# Side-chain changes in an antibody Fv against a HIT family protein

The target is a HIT family protein from the Terrabacteria group, or possibly one domain of it: MCLFCRIIHQEIPSYKIYEDEHTYAFLDIFPMSKGHTLVVPKHHSEHVLEASDETIHRCFEVIKIITKHYDEVLKATGYNIVSNVHESSGQSVFHTHFHIIPRYKVDHHLFESFKQVKEQIDLFSLHQDIKL

The starting Fv, numbered sequentially along each chain: VH: EVQLVESGGGLVQPGGSLRLSCAASGFTFSFNVDNWVRQAPGKGLEWVANIYNILNVTYYVDSVRGRFTISRDNAKNSLYLQMNSLRAEDTAVYYCARIDMEDYYKDYFYIKYWGQGTLVTVSS VL: DIQMTQSPSTLSASVGDRVTITCRASQSISNYLAWYQQKPRKAPKLLIYKASSLQSGVPSRFSGSGSGTEFTLTISSLQPDDFATYYCQQYSKTPYTFGGGTKVEIK

Co-folded model of the target and the binder:
């Protein structure tokens, strides 16, 4: 049992955006941008890489519905769609969820948090080691 | 240092009203869940009500629903309990209690901080 | 509402004794259980959260265990400071009910 399971079952209150039989979506109360929304499947899995293909598909149907709505009501001009896997990526709740982070004109803040890895990756050797 | 200080307790007749206050200080401003917990003389602890301040959602124990109203003034960092239609069984020490929500995503919804309490006596 | 049944209601023990207090929920609360210590005319103090996690500053002689419906608080070697009343509380669903309390008295 996790925080998001308790939110889905209304044990913890939330600002609900969307709900159907399989999917629940609500506002993040510590938003990274106006309209920061969490889309969660009702069936519990710990992260997106454990979720079934059907679950992922249904979540993305909901993401498309919500972002189309936010185009109109928030005048959002872009979105980051993010799902963190494991603690090293920043996952803090071990229930599969997708962040919808609306962006607005001249807003580039997410990519300012990412920095290119400094020189020390031999891409040719790496490619030989990891290619399928 | 974090601190919760209750005030407003006293003697009141059955059917009367009383408003309790709780001043909070030393807390980092963020999402908070504030509670009232009471203890009748010589008895155990009873959870009474809470409020989720960002969500503005309130919950009550059945015995006080419709008679008590929990509210919060975020500008004053103060919690209130308006008690109406008081009964003898409402006689208790009332504690202000706060859940620490800095780790909201860790599902930490247990009371961590307590005030020292204020006595409410409902008697003819 | 989830009822919390705590036993025993009173317990007599000597310094150095191992003390066990039991709390039972009327339905599963997973691990959403906290333990509090209360001394006369004082506010409660948090000891244990999430059934088994020790709050910072609480002596290691305190431990909690259990999940679902059955929970225990254990004091491995009772000290003079430990004579108090102990309460469990579930925080799974509102109302966040307390157990009836266990008064630990000197024998």
């Amino acid at each position: 049992m996790c925080l998001f399971c308790r939110i889905i079952h209304q044990e913890i209150p939330s600002y609900k955006i969307y709900e159907d039989e399989h999917t629940y979506a609500f506002l993040d109360i510590f938003p990274m941008s106006k309209g920061h929304t969490l889309v969660v499947p009702k069936h519990h899995s710990e992260h997106v890489l454990e979720a079934s293909d059907e679950t992922i598909h249904r979540c993305f149907e909901v993401i498309k519905i919500i972002t189309k709505h936010y185009d109109e009501v928030l005048k959002a001009t872009g979105y980051n769609i993010v799902s963190n896997v494991h603690e090293s990526s920043g996952q803090s709740v071990f229930h599969t969820h997708f962040h919808i982070i609306p962006r607005y004109k001249v807003d580039h803040h997410l990519f300012e948090s990412f920095k290119q890895v400094k020189e020390q990756i031999d891409l040719f050797s790496l490619h030989q080691d990891i290619k399928l | 240092e974090v601190q919760l200080v209750e005030s407003g307790g006293g003697l009141v007749q059955p059917g009367g009203s009383l408003r309790l206050s709780c001043a909070a200080s030393g807390f980092t401003f963020s999402f908070n869940v504030d509670n009232w917990v009471r203890q009748a003389p010589g008895k155990g602890l009873e959870w009474v009500a809470n409020i989720y301040n960002i969500l503005n959602v309130t919950y009550y124990v059945d015995s006080v629903r419709g008679r008590f109203t929990i509210s919060r003034d975020n500008a004053k960092n103060s919690l209130y309990l308006q008690m109406n239609s008081l009964r003898a069984e409402d006689t208790a020490v009332y504690y202000c209690a706060r859940i620490d929500m800095e780790d909201y995503y860790k599902d930490y919804f247990y009371i961590k901080y307590w005030g020292q309490g204020t006595l409410v006596t409902v008697s003819s | 509402d989830i009822q919390m049944t705590q036993s025993p209601s009173t317990l007599s023990a000597s310094v150095g004794d191992r003390v066990t207090i039991t709390c039972r929920a009327s339905q599963s609360i997973s691990n959403y259980l906290a333990w509090y210590q209360q001394k006369p005319r004082k506010a409660p103090k948090l000891l244990i959260y999430k059934a088994s996690s020790l709050q910072s500053g609480v002596p290691s002689r305190f431990s909690g265990s259990g999940s679902g419906t059955e929970f225990t608080l254990t004091i491995s070697s009772l000290q003079p400071d430990d004579f108090a009343t102990y309460y469990c509380q579930q925080y799974s669903k509102t109302p966040y009910t307390f157990g009836g309390g266990t008064k630990v008295e000197i024998k």

All structures and changes in binding are computed predictions, unconfirmed by measurement.

## Trial 1: isoleucine at heavy 55, proline at heavy 107

The variant with isoleucine in place of heavy Leu55 and proline in place of heavy Asp107 has far lower predicted affinity than the starting design, which remains the running best. Leu55, in CDR-H2, lies along target Pro13, Ser14 and Tyr15. Asp107, in CDR-H3, forms a salt bridge with target Arg6. Proline removes that charge and constrains the backbone, but the variant cannot be placed reliably, and neither change can be singled out.

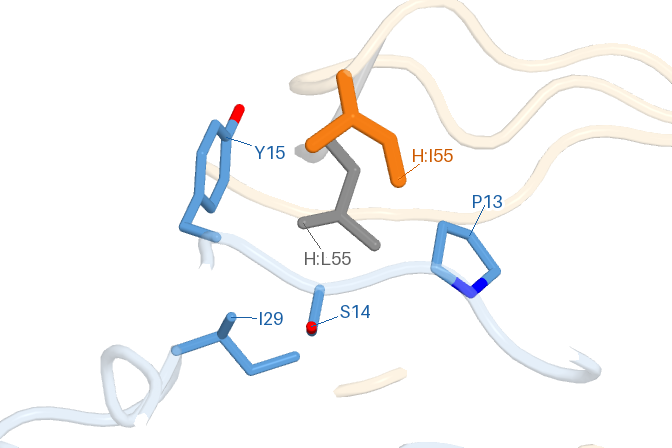
Isoleucine (orange) in place of heavy Leu55 (gray), with target Pro13, Ser14, Tyr15 and Ile29 (blue). Only one of the repeated predictions is pictured each time, with dashes for its possible hydrogen bonds; some don't hold up in repeat predictions, and the text doesn't count them.

## Trial 2: alanine at heavy 57

With alanine in place of heavy Val57, the binder is predicted to grip the target better. Alanine keeps valine's contact with target Pro13, while heavy Ile54 and Leu55 now reach target Ile29. The smaller side chain may let CDR-H2 settle closer. This becomes the running best.

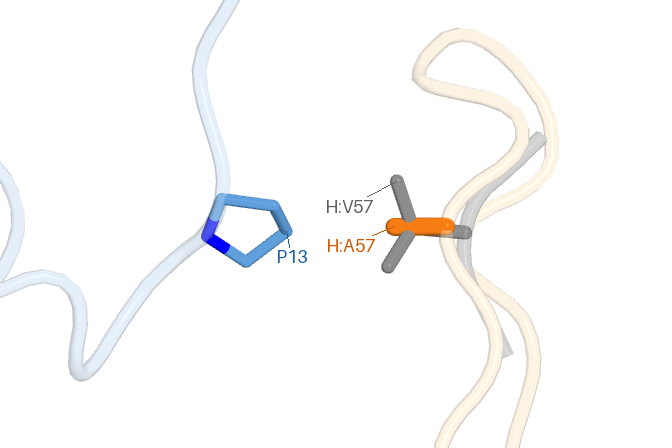
Alanine in place of heavy Val57, with target Pro13.

## Trial 3: threonine at heavy 105

Threonine in place of heavy Tyr105 pushes predicted binding sharply downward. The CDR-H3 tyrosine rests against target Phe30 and Val93 and hydrogen-bonds to target Asp28. Threonine also has a hydroxyl but probably lacks the reach for either job, although its own position is uncertain. Tyrosine stays.

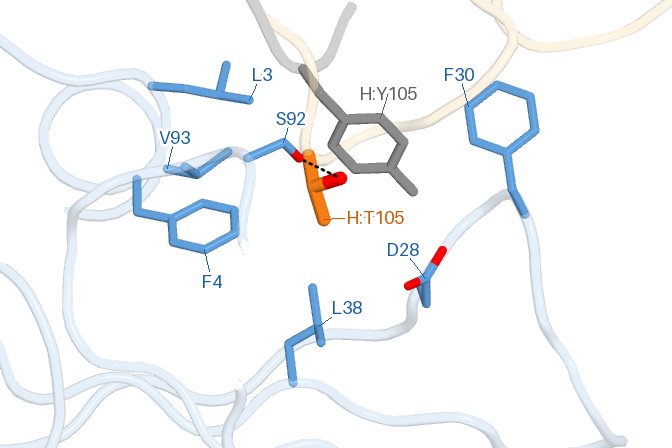
Threonine in place of heavy Tyr105, with target Asp28, Phe30 and Val93.

## Trial 4: isoleucine at heavy 55, alanine at heavy 104

In the calculation, isoleucine in place of heavy Leu55 with alanine in place of heavy Tyr104 appears to compromise binding severely. Tyr104 covers a hydrophobic patch of target Leu3, Ile29 and Phe30, which a methyl group could hardly span. No dependable arrangement emerges to separate this from the change at 55, and both are dropped.

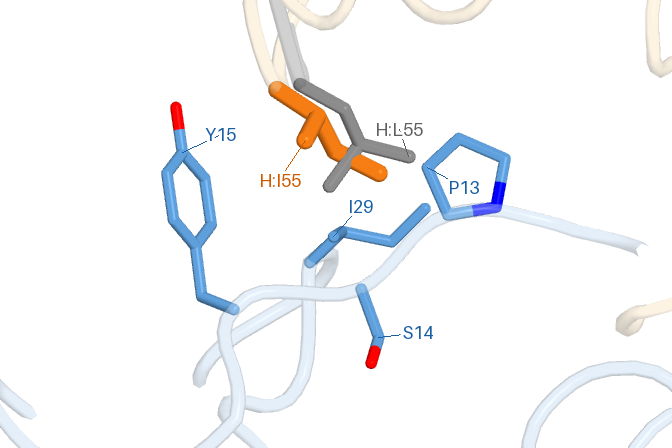
Isoleucine in place of heavy Leu55, with target Pro13, Ser14, Tyr15 and Ile29.

## Trial 5: tryptophan at heavy 52

Judged against the running best, tryptophan in place of heavy Tyr52 confers improved predicted binding. Tyrosine meets only target Pro13, whereas the broader indole also covers target Ile12. The extra nonpolar contact plausibly outweighs the loss of a hydrogen bond from light Tyr32 to the backbone of target Met1. Tryptophan is carried forward.

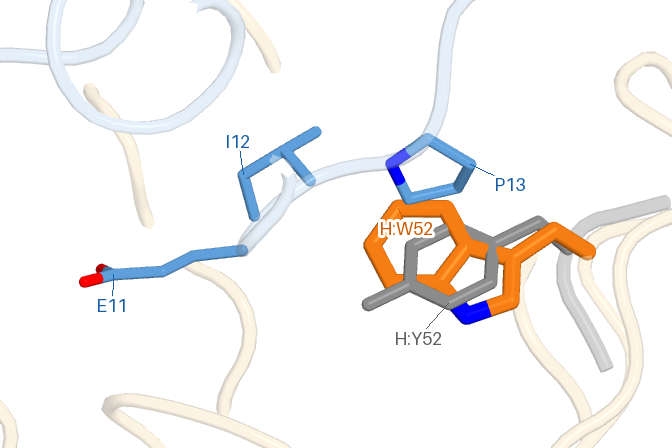
Tryptophan in place of heavy Tyr52, with target Glu11, Ile12 and Pro13.

## Trial 6: serine at heavy 55, isoleucine at heavy 107

With serine in place of heavy Leu55 and isoleucine in place of heavy Asp107, predicted binding deteriorates greatly. Serine keeps the backbone hydrogen bond to target Tyr15 but gives up target Pro13, Ser14 and Ile29. Heavy Ile54 shifts against target residues 13 to 15, and both it and heavy Asn56 lose hydrogen bonds to Tyr15. Isoleucine at 107 touches target Leu3 but cannot pair with Arg6. Either change could be costly, and neither is kept.

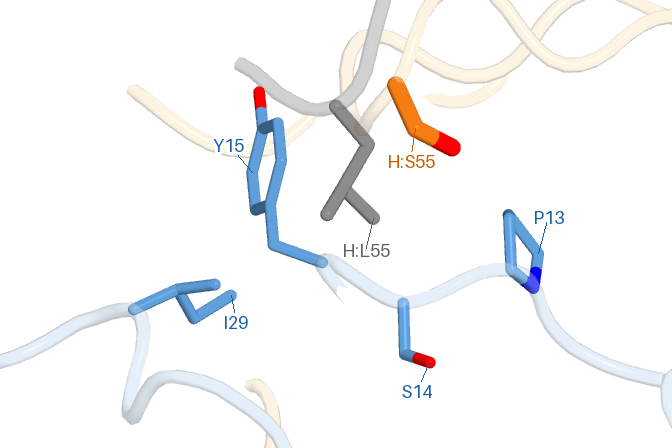
Serine in place of heavy Leu55, with target Pro13, Ser14, Tyr15 and Ile29.

## Trial 7: tyrosine at heavy 52, aspartate at light 91

The variant with tyrosine in place of heavy Trp52 and aspartate in place of light Tyr91 has much lower predicted affinity and is set aside. Restoring tyrosine surrenders target Ile12, undoing the gain of trial 5. In CDR-L3, aspartate preserves the backbone hydrogen bond to target Arg6 but forms no salt bridge, and heavy Asp107 fits less closely against that arginine. A nearby negative charge need not find a partner.

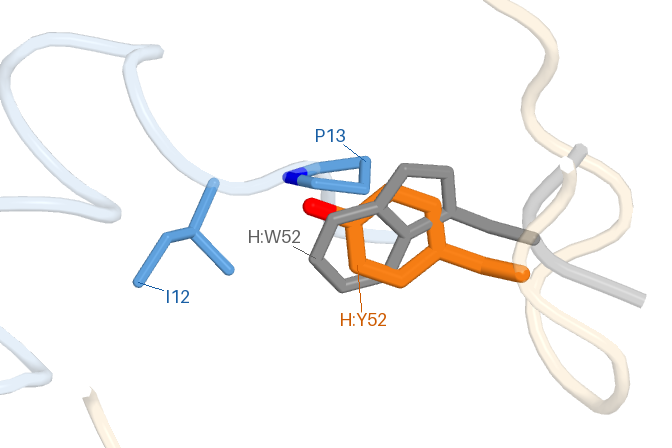
Tyrosine in place of heavy Trp52, with target Ile12 and Pro13.

## Trial 8: methionine at heavy 54, phenylalanine at heavy 104

With methionine in place of heavy Ile54 and phenylalanine in place of heavy Tyr104, the modelled grip is about the same. Methionine retains the backbone hydrogen bond to target Tyr15 and lies against target Ile29 and Phe30, while heavy Leu55 slips off target Ser14. Phenylalanine covers the same patch as tyrosine, suggesting that the ring matters more than its hydroxyl, though the changes could offset each other. The running best stands.

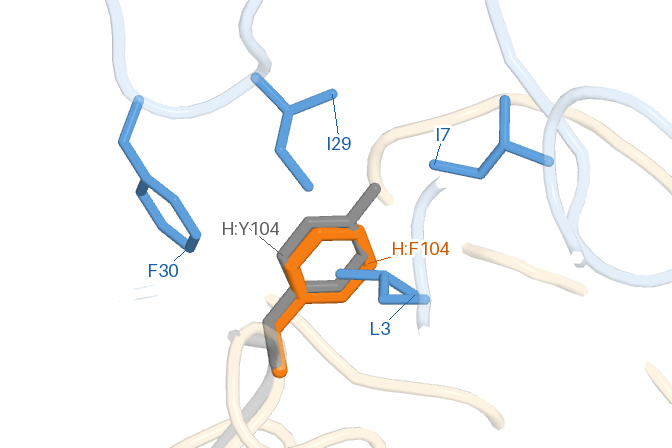
Phenylalanine in place of heavy Tyr104, with target Leu3, Ile7, Ile29 and Phe30.

## Trial 9: glycine at heavy 57, alanine at heavy 109

Glycine in place of heavy Ala57, together with alanine in place of heavy Phe109, drives predicted binding steeply downward. The first removes the methyl beside target Pro13 and may loosen the loop. The second removes a CDR-H3 ring that contacts target Leu3 and Ile12. The modelled complex is too uncertain to apportion the loss, and both are discarded.

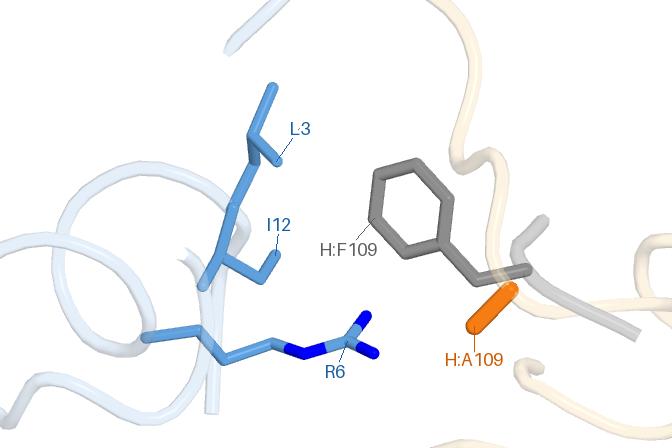
Alanine in place of heavy Phe109, with target Leu3, Arg6 and Ile12.

## Trial 10: isoleucine at heavy 55, asparagine at heavy 59

By computation, isoleucine in place of heavy Leu55 with asparagine in place of heavy Tyr59 appears to compromise binding badly. Isoleucine reproduces leucine's contacts. Asparagine loses only tyrosine's glancing contact with target Pro13, and heavy Asn56 loses its hydrogen bond to target Tyr15. These small differences do not readily explain so large a drop. Neither change is retained.

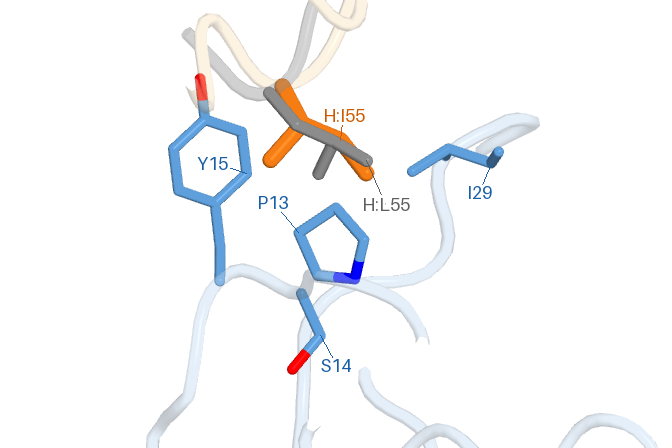
Isoleucine in place of heavy Leu55, with target Pro13, Ser14, Tyr15 and Ile29.

## Trial 11: asparagine at heavy 104

Judged against the running best, asparagine in place of heavy Tyr104 confers diminished predicted binding. The short, polar amide makes no lasting contact with the target, abandoning Leu3, Ile29 and Phe30. Heavy Tyr105 also loses its hydrogen bond to target Asp28, and heavy Asp107 its salt bridge to target Arg6. The ring may therefore help position the rest of CDR-H3, and it stays.

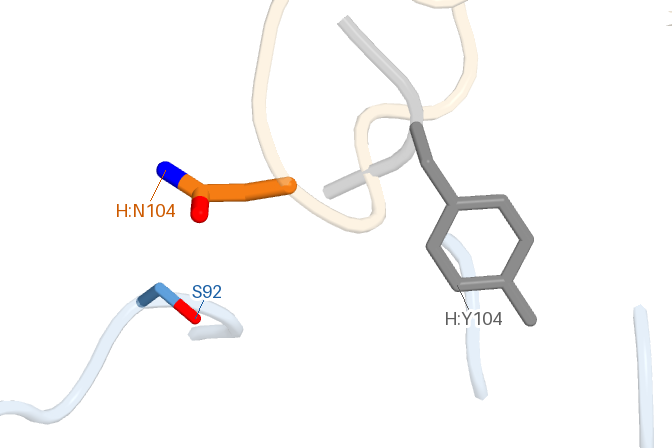
Asparagine in place of heavy Tyr104, with target Ser92 and the earlier binder overlaid on the new pose.

## Trial 12: leucine at heavy 107

For leucine in place of heavy Asp107, predicted binding deteriorates. Leucine lies against target Cys2 and Leu3 but forfeits the salt bridge to Arg6. Heavy Tyr105 gains target Leu3 while losing its hydrogen bond to Asp28, and light Tyr32 regains its bond to target Met1. The new contacts apparently do not repay the lost polar pairings, so aspartate remains.

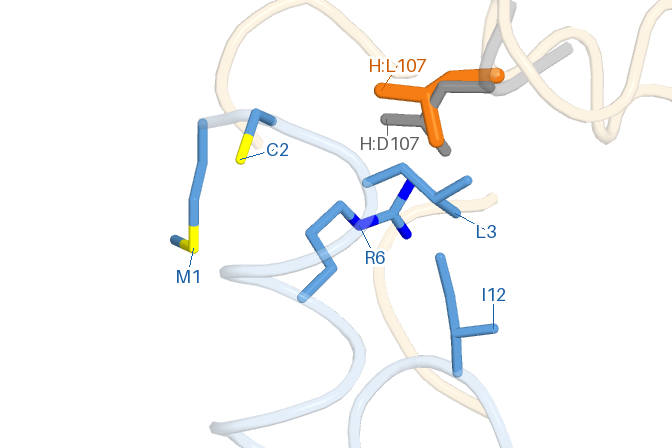
Leucine in place of heavy Asp107, with target Cys2, Leu3 and Arg6.

## Trial 13: methionine at heavy 105, alanine at light 32

The variant with methionine in place of heavy Tyr105 and alanine in place of light Tyr32 has greatly decreased predicted affinity. Methionine still reaches target Val93 but loses Phe30 and the hydrogen bond to Asp28. Alanine, in CDR-L1, no longer meets target Met1 or Arg6, and heavy Asp107 sits less snugly against target Leu3 and Arg6. Both missing rings may contribute, and the tyrosines are kept.

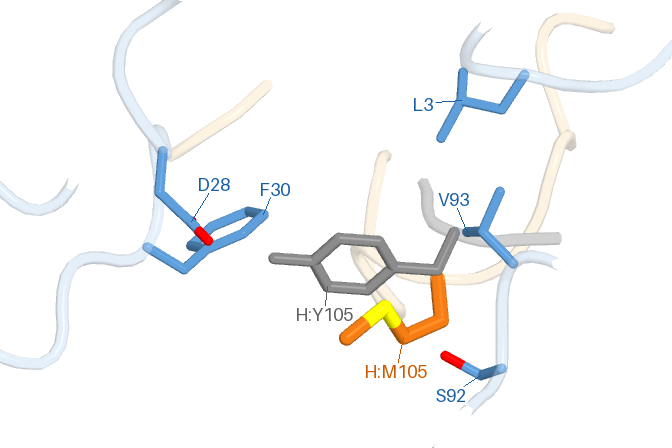
Methionine in place of heavy Tyr105, with target Asp28, Phe30 and Val93.

## Trial 14: tyrosine at heavy 57, serine at heavy 107

With tyrosine in place of heavy Ala57 and serine in place of heavy Asp107, the binder is expected to grip far worse. Tyrosine spreads across target Pro13, Ser14 and Tyr15 and hydrogen-bonds to the Ser14 backbone. However, heavy Ile54 and Asn56 lose their hydrogen bonds to Tyr15, as though the bulk displaces the loop. Uncharged serine only grazes target Leu3 and Arg6. Crowding and the lost salt bridge are both plausible causes, and the pair is dropped.

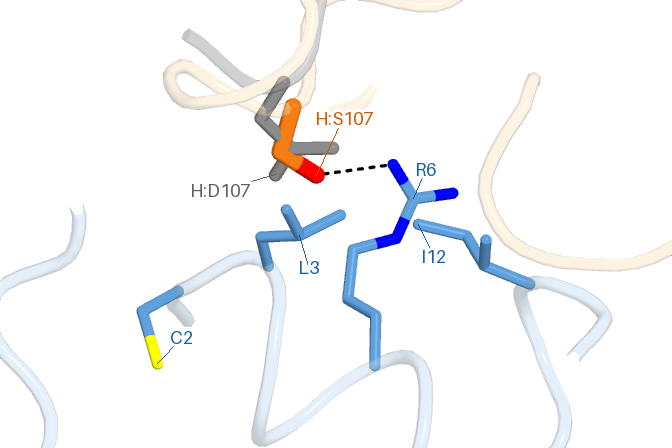
Serine in place of heavy Asp107, with target Cys2, Leu3, Arg6 and Ile12.

## Trial 15: glycine at heavy 104

Glycine in place of heavy Tyr104 pushes predicted binding downward. It leaves target Leu3 and Ile29 and merely brushes Phe30, while heavy Asp107 eases away from target Arg6. Contacts gained elsewhere, including heavy Tyr105 with target Leu3, seem not to compensate. As with asparagine, the missing ring is the likely cause, and tyrosine stays.

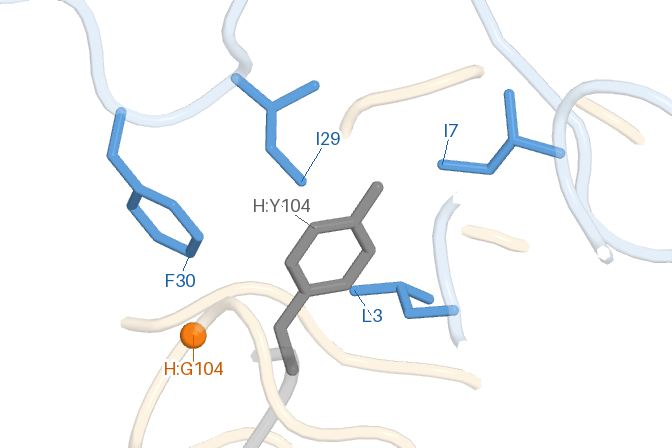
Glycine in place of heavy Tyr104, with target Leu3, Ile7, Ile29 and Phe30.

## Trial 16: arginine at heavy 30, leucine at light 92

In the model, arginine in place of heavy Ser30 with leucine in place of light Ser92 appears to boost binding. Serine in CDR-H1 makes no persistent contact, but the long arginine reaches target Phe30, which heavy Ile54 now also touches. Leucine preserves the backbone hydrogen bond to target Arg6 and adds contact with target Glu11. Either extension could supply the gain, and both enter the running best.

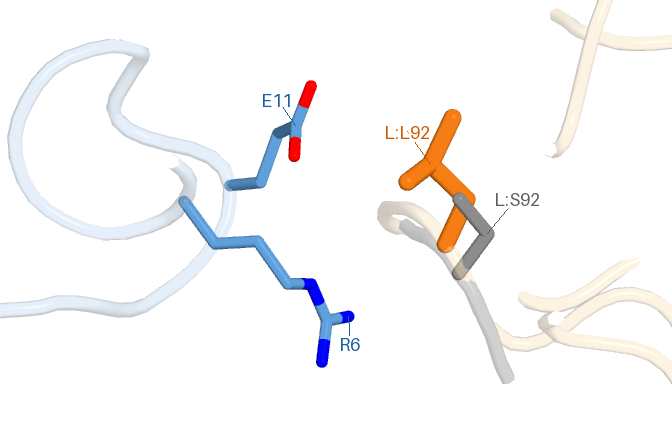
Leucine in place of light Ser92, with target Arg6 and Glu11.

## Trial 17: isoleucine at heavy 31, phenylalanine at heavy 104

Against the running best, isoleucine in place of heavy Phe31 with phenylalanine in place of heavy Tyr104 confers greatly diminished predicted binding. Isoleucine keeps target Ile29 and adds Phe30, while the ring at 104 leaves Phe30 for target Ile7 and Ile12. Heavy Ile54 shifts and loses its backbone hydrogen bond to target Tyr15, and heavy Leu55 leaves target Pro13. Phenylalanine at 104 is tolerated in trial 8, so suspicion falls on position 31 or the combination. Neither change is kept.

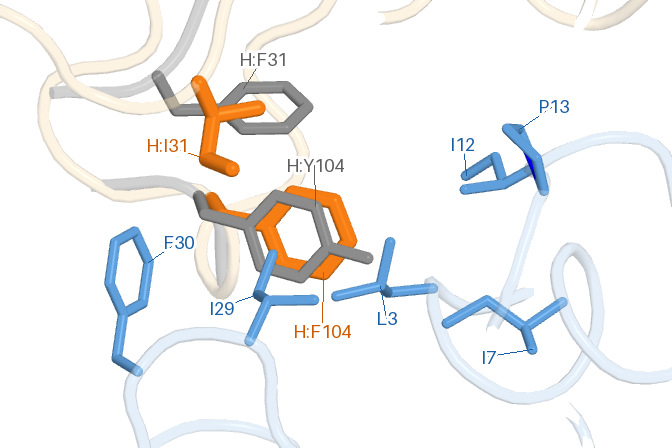
Phenylalanine in place of heavy Tyr104 and isoleucine in place of heavy Phe31, with target Leu3, Ile7, Ile12, Ile29 and Phe30.

## The final design

The best design overall is that of trial 16, carrying heavy Arg30, Trp52 and Ala57 and light Leu92. Its interface is modelled with confidence, and its predicted binding is far better than at the start.

Its sequence is: VH: EVQLVESGGGLVQPGGSLRLSCAASGFTFRFNVDNWVRQAPGKGLEWVANIWNILNATYYVDSVRGRFTISRDNAKNSLYLQMNSLRAEDTAVYYCARIDMEDYYKDYFYIKYWGQGTLVTVSS VL: DIQMTQSPSTLSASVGDRVTITCRASQSISNYLAWYQQKPRKAPKLLIYKASSLQSGVPSRFSGSGSGTEFTLTISSLQPDDFATYYCQQYLKTPYTFGGGTKVEIK

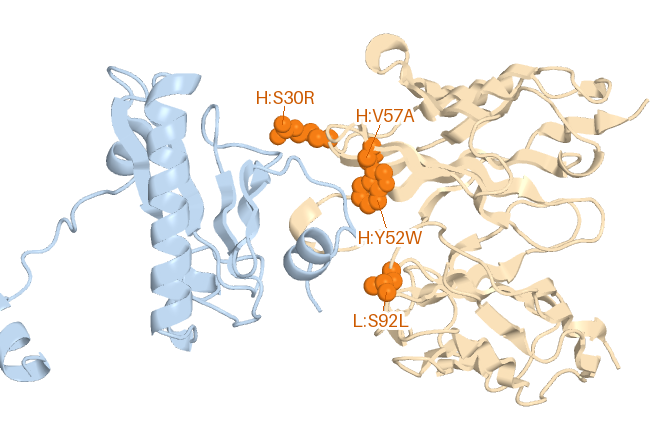
The final complex, with the target pale blue, the binder pale orange and side chains differing from the start as orange spheres.

## What the target wants from a binder

In CDR-H3, the predictions favor an aromatic ring at heavy 104 over target Leu3, Ile29 and Phe30, a tyrosine at heavy 105 that reaches both target Phe30 and Asp28, and an aspartate at heavy 107 paired with target Arg6. Single changes at each position lower predicted binding.

In CDR-H2, they favor broad tryptophan at heavy 52 over target Ile12 and Pro13, and small alanine at heavy 57, with the hydrogen bonds from heavy 54 to 56 to target Tyr15 intact. Heavy Arg30 and light Leu92 are favored as a pair. Heavy Phe31, Leu55, Tyr59 and Phe109 and light Tyr32 and Tyr91 seem worth keeping, though none is changed alone.

The predictions argue against replacing the contacting rings with small side chains, removing the charge opposite target Arg6, and adding contacts at the expense of the hydrogen bonds to target Tyr15.